# Interface chemistry of a minibinder against a *Glycomyces* PAS domain-containing protein

The target is a PAS domain-containing protein from *Glycomyces*.

Target sequence, possibly a single domain: MTQLELVIPLRASAPGPDGRRLDPALATWRAAVSASADACMLLAADTRVVAVSRAARHLLGLRADVEHHMPRFLDTGLRFLDFTAGAHPLVDAELARLAPVQALQTDALERSLMRIEHRGVHRTFDVTASPLHSPPRLDAIGSLAFLTPIGPS

Starting minibinder sequence: MKEELEKFFLFLLSKKEGKNFVLAFIKYIPNDGNLGIELLEFIAEKTKDKEIKKLAEEKIKELKKER

The two are predicted to dock like this:
Amino acid sequence: MTQLELVIPLRASAPGPDGRRLDPALATWRAAVSASADACMLLAADTRVVAVSRAARHLLGLRADVEHHMPRFLDTGLRFLDFTAGAHPLVDAELARLAPVQALQTDALERSLMRIEHRGVHRTFDVTASPLHSPPRLDAIGSLAFLTPIGPS
Amino acid sequence: MKEELEKFFLFLLSKKEGKNFVLAFIKYIPNDGNLGIELLEFIAEKTKDKEIKKLAEEKIKELKKER
Repeated sequence: MTQLELVIPLRASAPGPDGRRLDPALATWRAAVSASADACMLLAADTRVVAVSRAARHLLGLRADVEHHMPRFLDTGLRFLDFTAGAHPLVDAELARLAPVQALQTDALERSLMRIEHRGVHRTFDVTASPLHSPPRLDAIGSLAFLTPIGPS
Repeated sequence: MKEELEKFFLFLLSKKEGKNFVLAFIKYIPNDGNLGIELLEFIAEKTKDKEIKKLAEEKIKELKKER
């Protein structure tokens, strides 16, 4: 049995909006992401998307109300693809290795390529993500991700 | 913990596209103990950008006055 599936559930039977609570320690980080002109986003420790900069929302094709609903990153409707010619959807193990999620698992700075499909167009990003902490708490409270598009879009 | 965040900010400071996040971060930096001040000091030391350096130093002074 893989340790990954026991640490962070990729597909949650998580409750609806009433069960979502923003860790107060993320509030300032959320404000910084929302104010930034750079393409960045913030995940909570349970992978919910709690902030997306305007640039990131545009590049990813996310809905304007995504931050209101706080969906899990892998439940945002983004279509993550492998790098084969067939462009197959990623399986759960591959999804867990995407940098924004992986940084929560490893509690370390992570970097990955991320290929998405949006309206028939494939886009590739170089994604760097850092876990965030609020001492004295030892576990990561969130993941801060920075997206750089690569290649012709 | 602290080491990973420092690596991330070094990455951001090396990119043109990272400047706006750094400026926004300085404005909204979390002040949970000394982590925020230490990170601002790191940013001020490592940046080559005069605007970032000035704002980081001003923010450090502001936070130190608050205790």

All structures here are computer models, and all effects on binding are predicted from them rather than measured.

## The first helix and the start of the second

The first step makes the binder replacements F8→L, L12→M and N20→L. In helix 1, F8 lies against target L109, T128, S130, L144 and F146, and L12 also meets target F146; N20, in helix 2, touches target A37. The modelled interface deteriorates, so the starting design remains the baseline. The variant cannot be placed reliably on the target. Altered nonpolar packing or removal of the polar amide could be responsible, but the effects cannot be separated.

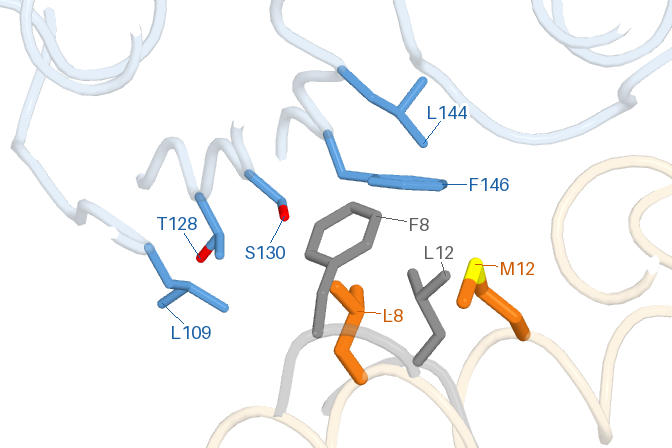
Binder F8→L and L12→M near target L109, L144 and F146, with old side chains in gray, new ones in orange and target residues in blue. The close-ups each come from a single predicted structure, whose polar contacts are dashed; some don't hold up in repeat predictions, and the text doesn't count them.

Next, K19→R replaces a helix 2 lysine that only grazes target D38. The change is predicted to be neutral and is not kept. Arginine makes equally marginal contact, suggesting that neither positive side chain is placed to pair firmly with the aspartate.

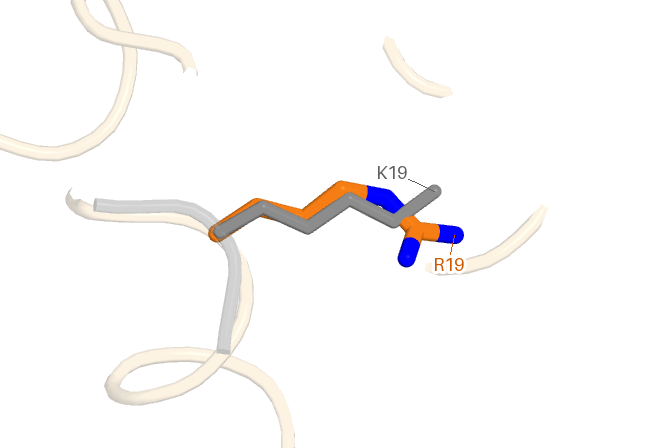
The binder replacement K19→R.

E4→M and K15→T then alter two charged binder residues. E4, in helix 1, rests on target A108 and hydrogen-bonds to the backbone of target L109, while K15, in the following loop, hydrogen-bonds to target T148. The result is a predicted loss, and the baseline stands. No dependable pose emerges, although methionine's lack of a comparable hydrogen-bonding group and threonine's shorter reach are plausible causes.

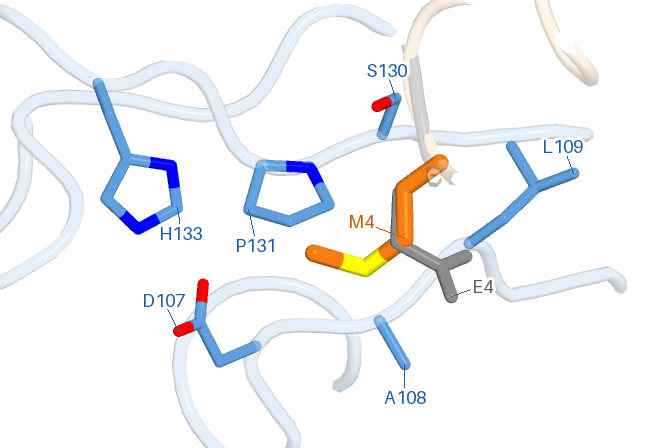
Binder E4→M near target A108, L109 and P131.

The following step combines M1→L at the binder's N-terminus with G18→N and K19→Y in helix 2. The original contacts are faint: M1 with target H133 and L138, G18 with target D38 and F146, and K19 with target D38. The combination is predicted to be deleterious and is dropped. Its binding geometry is uncertain, and such slight original contacts do not explain the loss.

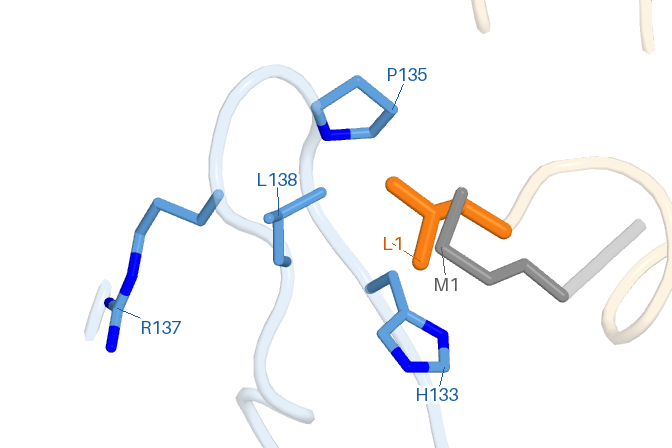
Binder M1→L near target H133, P135 and L138.

## The target helix around W29 and neighbouring surfaces

Y28→F changes the end of binder helix 2, where tyrosine touches target A31. It comes with G33→L and N34→Y, at loop positions that have no persistent target contact. The modelled interface improves greatly, and all three replacements enter the baseline. F28 now lies against target A31 and A35, L33 meets target W29, and Y34 reaches target P135; binder L5 also gains contact with target L132. The likely benefit is broader burial of nonpolar surface, since alanine, tryptophan and proline all suit aliphatic or aromatic partners, but no single replacement can be credited.

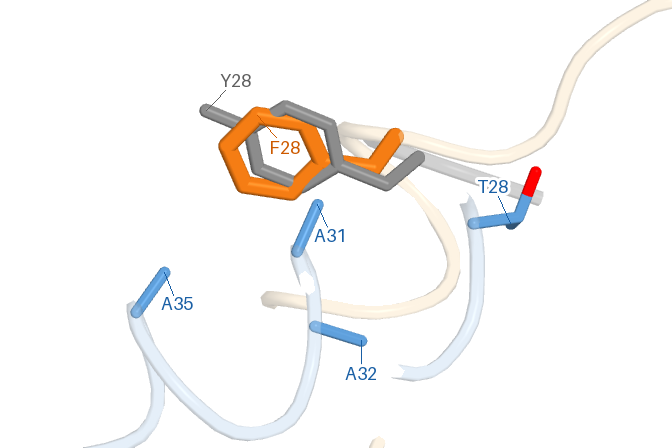
Binder Y28→F near target T28, A31, A32 and A35.

On this baseline, L12→P and L33→Q replace the binder leucines that contact target F146 and W29, respectively. A large predicted loss follows, and both leucines stay. The model finds no trustworthy arrangement for the complex. Proline, lacking a backbone amide hydrogen, may disrupt helix 1, while glutamine would bring a polar group to the nonpolar tryptophan contact.

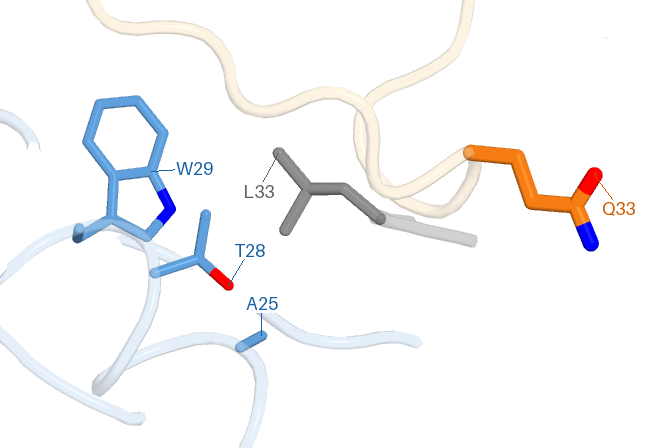
Binder L33→Q near target A25, T28 and W29.

E4→D shortens the binder side chain that reaches target A108 and the L109 backbone, and F25→E replaces a helix 2 ring resting on target W29. Together they are predicted to be strongly deleterious, leaving the baseline unchanged. The new contacts cannot be assigned reliably. Aspartate may fall short of the backbone hydrogen bond, and burying glutamate against tryptophan would probably be costly.

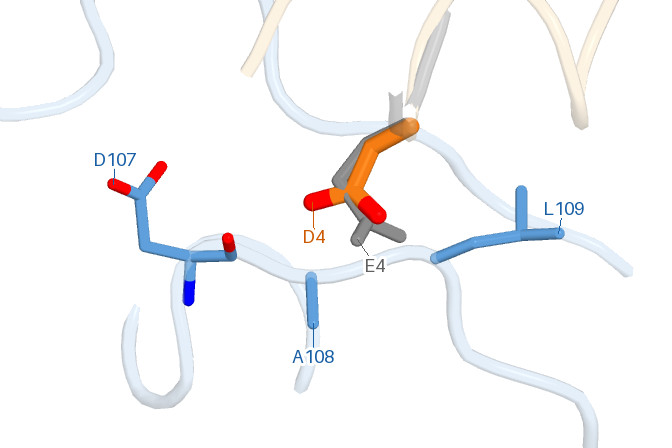
Binder E4→D near target D107, A108 and L109, with the variant laid onto the earlier design's pose.

The next pair is F9→L in helix 1 and P30→Y in the loop after helix 2. In the baseline, F9 touches target W29 and P30 touches target T28. The modelled interface deteriorates sharply, and neither is retained. Y30 still meets target T28, but L9 has no stable partner. Binder F21 and F25 gain contacts, whereas L5 loses target L132, F11 loses target F146, and F21 loses a backbone hydrogen bond to target S36. Leucine may be too short to reach the tryptophan, and removing proline may loosen the loop.

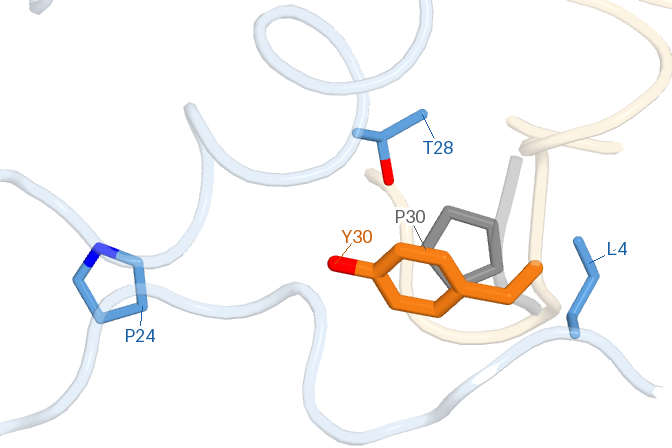
Binder P30→Y near target L4, P24 and T28.

## The target's A37–D38 loop and adjoining helix and strands

N20→S is made alone, early in binder helix 2. In the current baseline, N20 lies against target A37 and D38, hydrogen-bonding to D38 through both backbone and side chain. The replacement is predicted to be beneficial and joins the baseline. S20 keeps the A37 contact and the backbone bond to D38, while its side chain now bonds to the backbone of target A37. The small hydroxyl group probably fits this loop better than the longer amide, even though binder A24 loses contact with target A35 and S36.

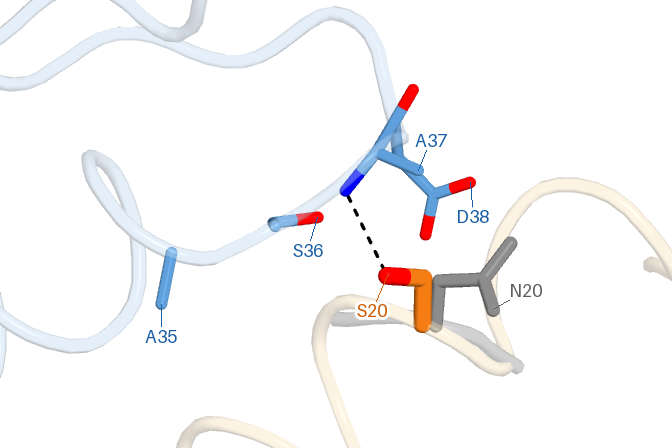
Binder N20→S near target S36, A37 and D38.

L12→F enlarges the binder residue facing target F146, while F28→Y restores a hydroxyl to the ring beside target A31 and A35. This step gives a large predicted loss and is discarded. Y28 keeps both alanine contacts, and F12 touches target T128 as well as F146. Despite some gains nearby, binder F11 leaves those same residues for target R111, and binder K15 loses target F146. The bulkier F12 may displace its neighbours, although a penalty from the tyrosine hydroxyl cannot be excluded.

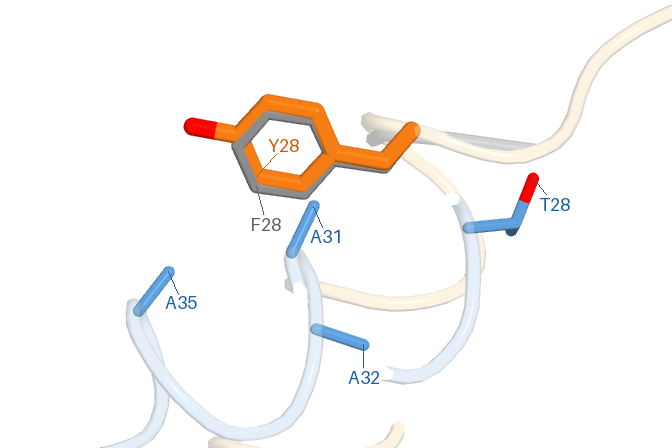
Binder F28→Y near target A31, A32 and A35.

A24→R, F25→N and Y34→L are then introduced together. In binder helix 2, A24 touches target A32 and F25 touches target T28 and W29; in the loop, Y34 meets target P135. The modelled interface deteriorates markedly, so the baseline is retained. With no well-defined pose, the explanation is tentative: arginine may crowd a close approach between helices, while asparagine and leucine give up aromatic surface.

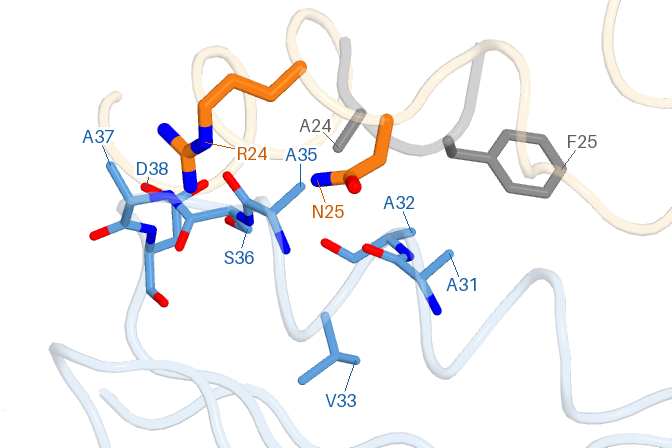
Binder F25→N and A24→R near target A32, A35 and S36, with the variant superimposed on the earlier design's pose.

Another step joins E4→Q, S20→K and F21→T. Binder E4 bonds to the backbone of target L109, and S20 to target A37 and D38. F21 sits among target W29, A32, V33, S36 and L144, with backbone hydrogen bonds to S36 and D38. The set is predicted to be highly deleterious and is not adopted. Its placement is unresolved, but threonine probably cannot fill the space left by the ring, and lysine may fit poorly against the target loop.

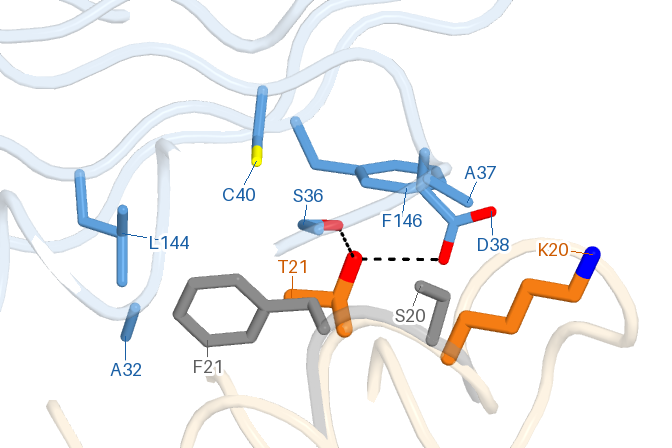
Binder F21→T and S20→K near target A32, S36, A37, D38 and L144.

F9→L appears again, now with A24→T; the original binder residues contact target W29 and A32, respectively. The predicted loss is large, and the baseline holds. T24 touches target A32 and A35 and adds a hydrogen bond to the A32 backbone, while L9 again makes no lasting contact. Losing the tryptophan contact in both F9→L variants suggests that the ring matters, although neither isolates it.

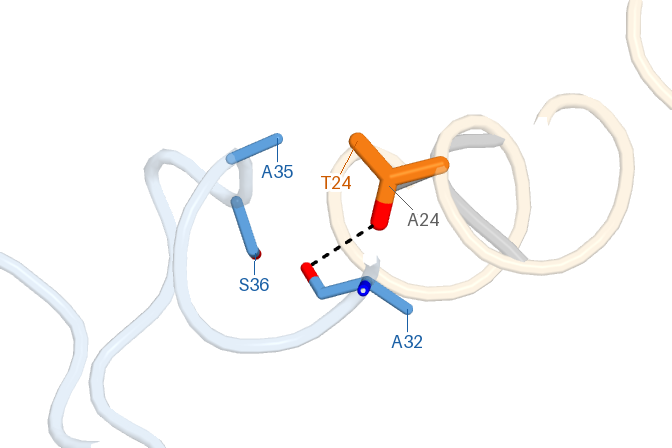
Binder A24→T near target A32, A35 and S36.

Within binder helix 2, E17→S, S20→G and F21→Y come next. E17 only skims target D38 and F146, S20 bonds to target A37 and D38, and F21 lies between the target helix and target L144. The modelled interface deteriorates substantially, and none is carried forward. S17 remains peripheral, and G20 keeps only the backbone bond to target D38. Y21 loses target W29, and binder K15 loses target F146. Glycine removes the serine hydroxyl and may destabilize the helix, while tyrosine may bring an unwelcome polar group into a largely nonpolar site.

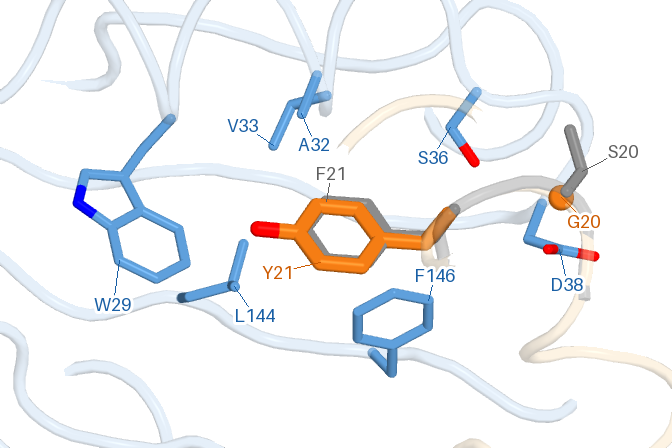
Binder F21→Y and S20→G near target W29, V33, D38 and L144.

## The loop after the second helix

I29→V and L35→G both shrink binder loop residues. I29 scarcely reaches target T28, and L35 has no consistent target partner. The pair yields a predicted gain and becomes part of the baseline. V29 remains marginal and G35 makes no regular contact, although binder F8 now also touches target A129. The local contacts do not explain the gain; an indirect effect on loop conformation is possible.

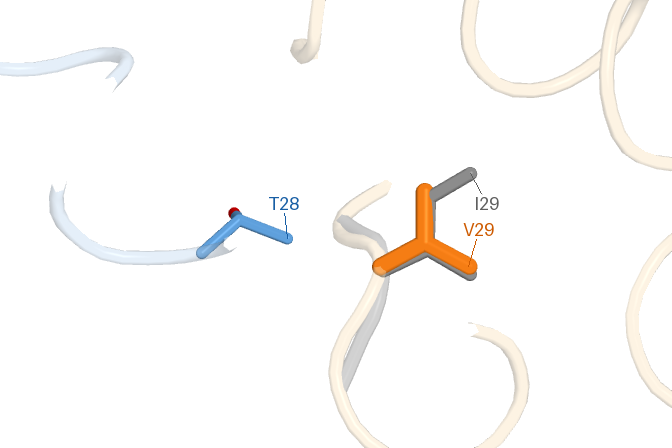
Binder I29→V near target T28.

## The first helix against the target strands

E4→K and F8→E reverse one charge in helix 1 and introduce another. E4 contacts target A108 and P131 and bonds to the L109 backbone, while F8 covers target L109, T128, A129, S130, L144 and F146. The pair is predicted to be severely deleterious and is set aside. K4 forms a salt bridge with target D107, and E8 moves to target P131, L132 and H133, hydrogen-bonding to the histidine. Binder M1 gains contacts, but L5 loses target W29 and L132, and F11 loses target F146. The helix appears to shift, with new polar interactions failing to compensate for lost nonpolar packing.

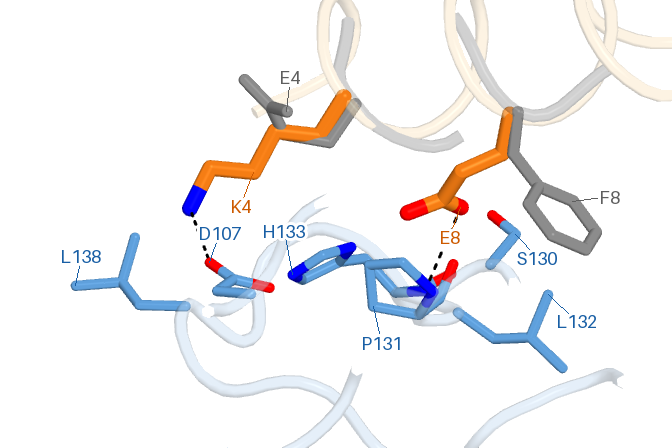
Binder F8→E and E4→K near target D107, P131 and H133, with the old binder laid onto the new pose.

E4→Q and F8→L alter the same binder positions, the glutamate bonded to target L109 and the ring spread across the target strands. The modelled interface is about as favorable as before, and the baseline is kept. Q4 preserves the glutamate's contacts, including the hydrogen bond. L8 retains target L109, S130, L144 and F146 but not T128 or A129, and contacts shift around binder F11, K15, S20 and F21. This suggests that hydrogen bonding matters more than charge at position 4, and nonpolar character more than aromaticity at position 8.

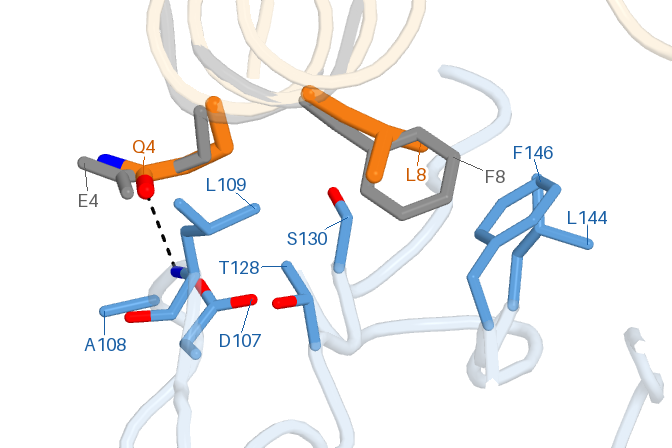
Binder F8→L and E4→Q near target A108, L109, S130, L144 and F146.

## The interface as a whole

The best design carries N20→S, Y28→F, I29→V, G33→L, N34→Y and L35→G. Its interface is modelled with confidence and represents a large predicted gain over the start.

Final minibinder sequence: MKEELEKFFLFLLSKKEGKSFVLAFIKFVPNDLYGGIELLEFIAEKTKDKEIKKLAEEKIKELKKER

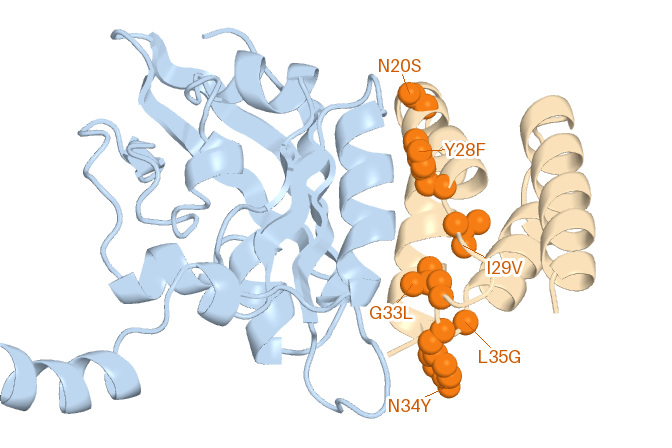
The final complex, with the target in pale blue, the binder in pale orange and side chains that differ from the start as orange spheres.

The predictions favor a binder that covers both the target strands around T128, L144 and F146 and the target helix around W29 with nonpolar side chains. Binder F8, F11 and L12 serve the strands, with leucine tolerated at position 8 alongside Q4. Binder L5, F9, F25 and L33 gather around target W29, and binder F21 bridges the two surfaces. A small A24, together with F28, P30 and Y34, extends the binder's coverage along the target helix and to target P135.

The favored polar contacts anchor the binder to the target backbone: glutamate, or apparently glutamine, at position 4 for target L109, and serine at position 20 for target A37. The smaller binder loop residues V29 and G35 are favored as a pair, for reasons that remain unclear.

The predictions disfavor charged or polar replacements at binder positions 8, 21, 25 and 33, leucine at 9, proline or a bulky ring at 12, and larger residues at 24. These cautions are inferences from combined replacements, but together they suggest that added hydrogen bonds or salt bridges do little for predicted binding when the nonpolar packing is given up.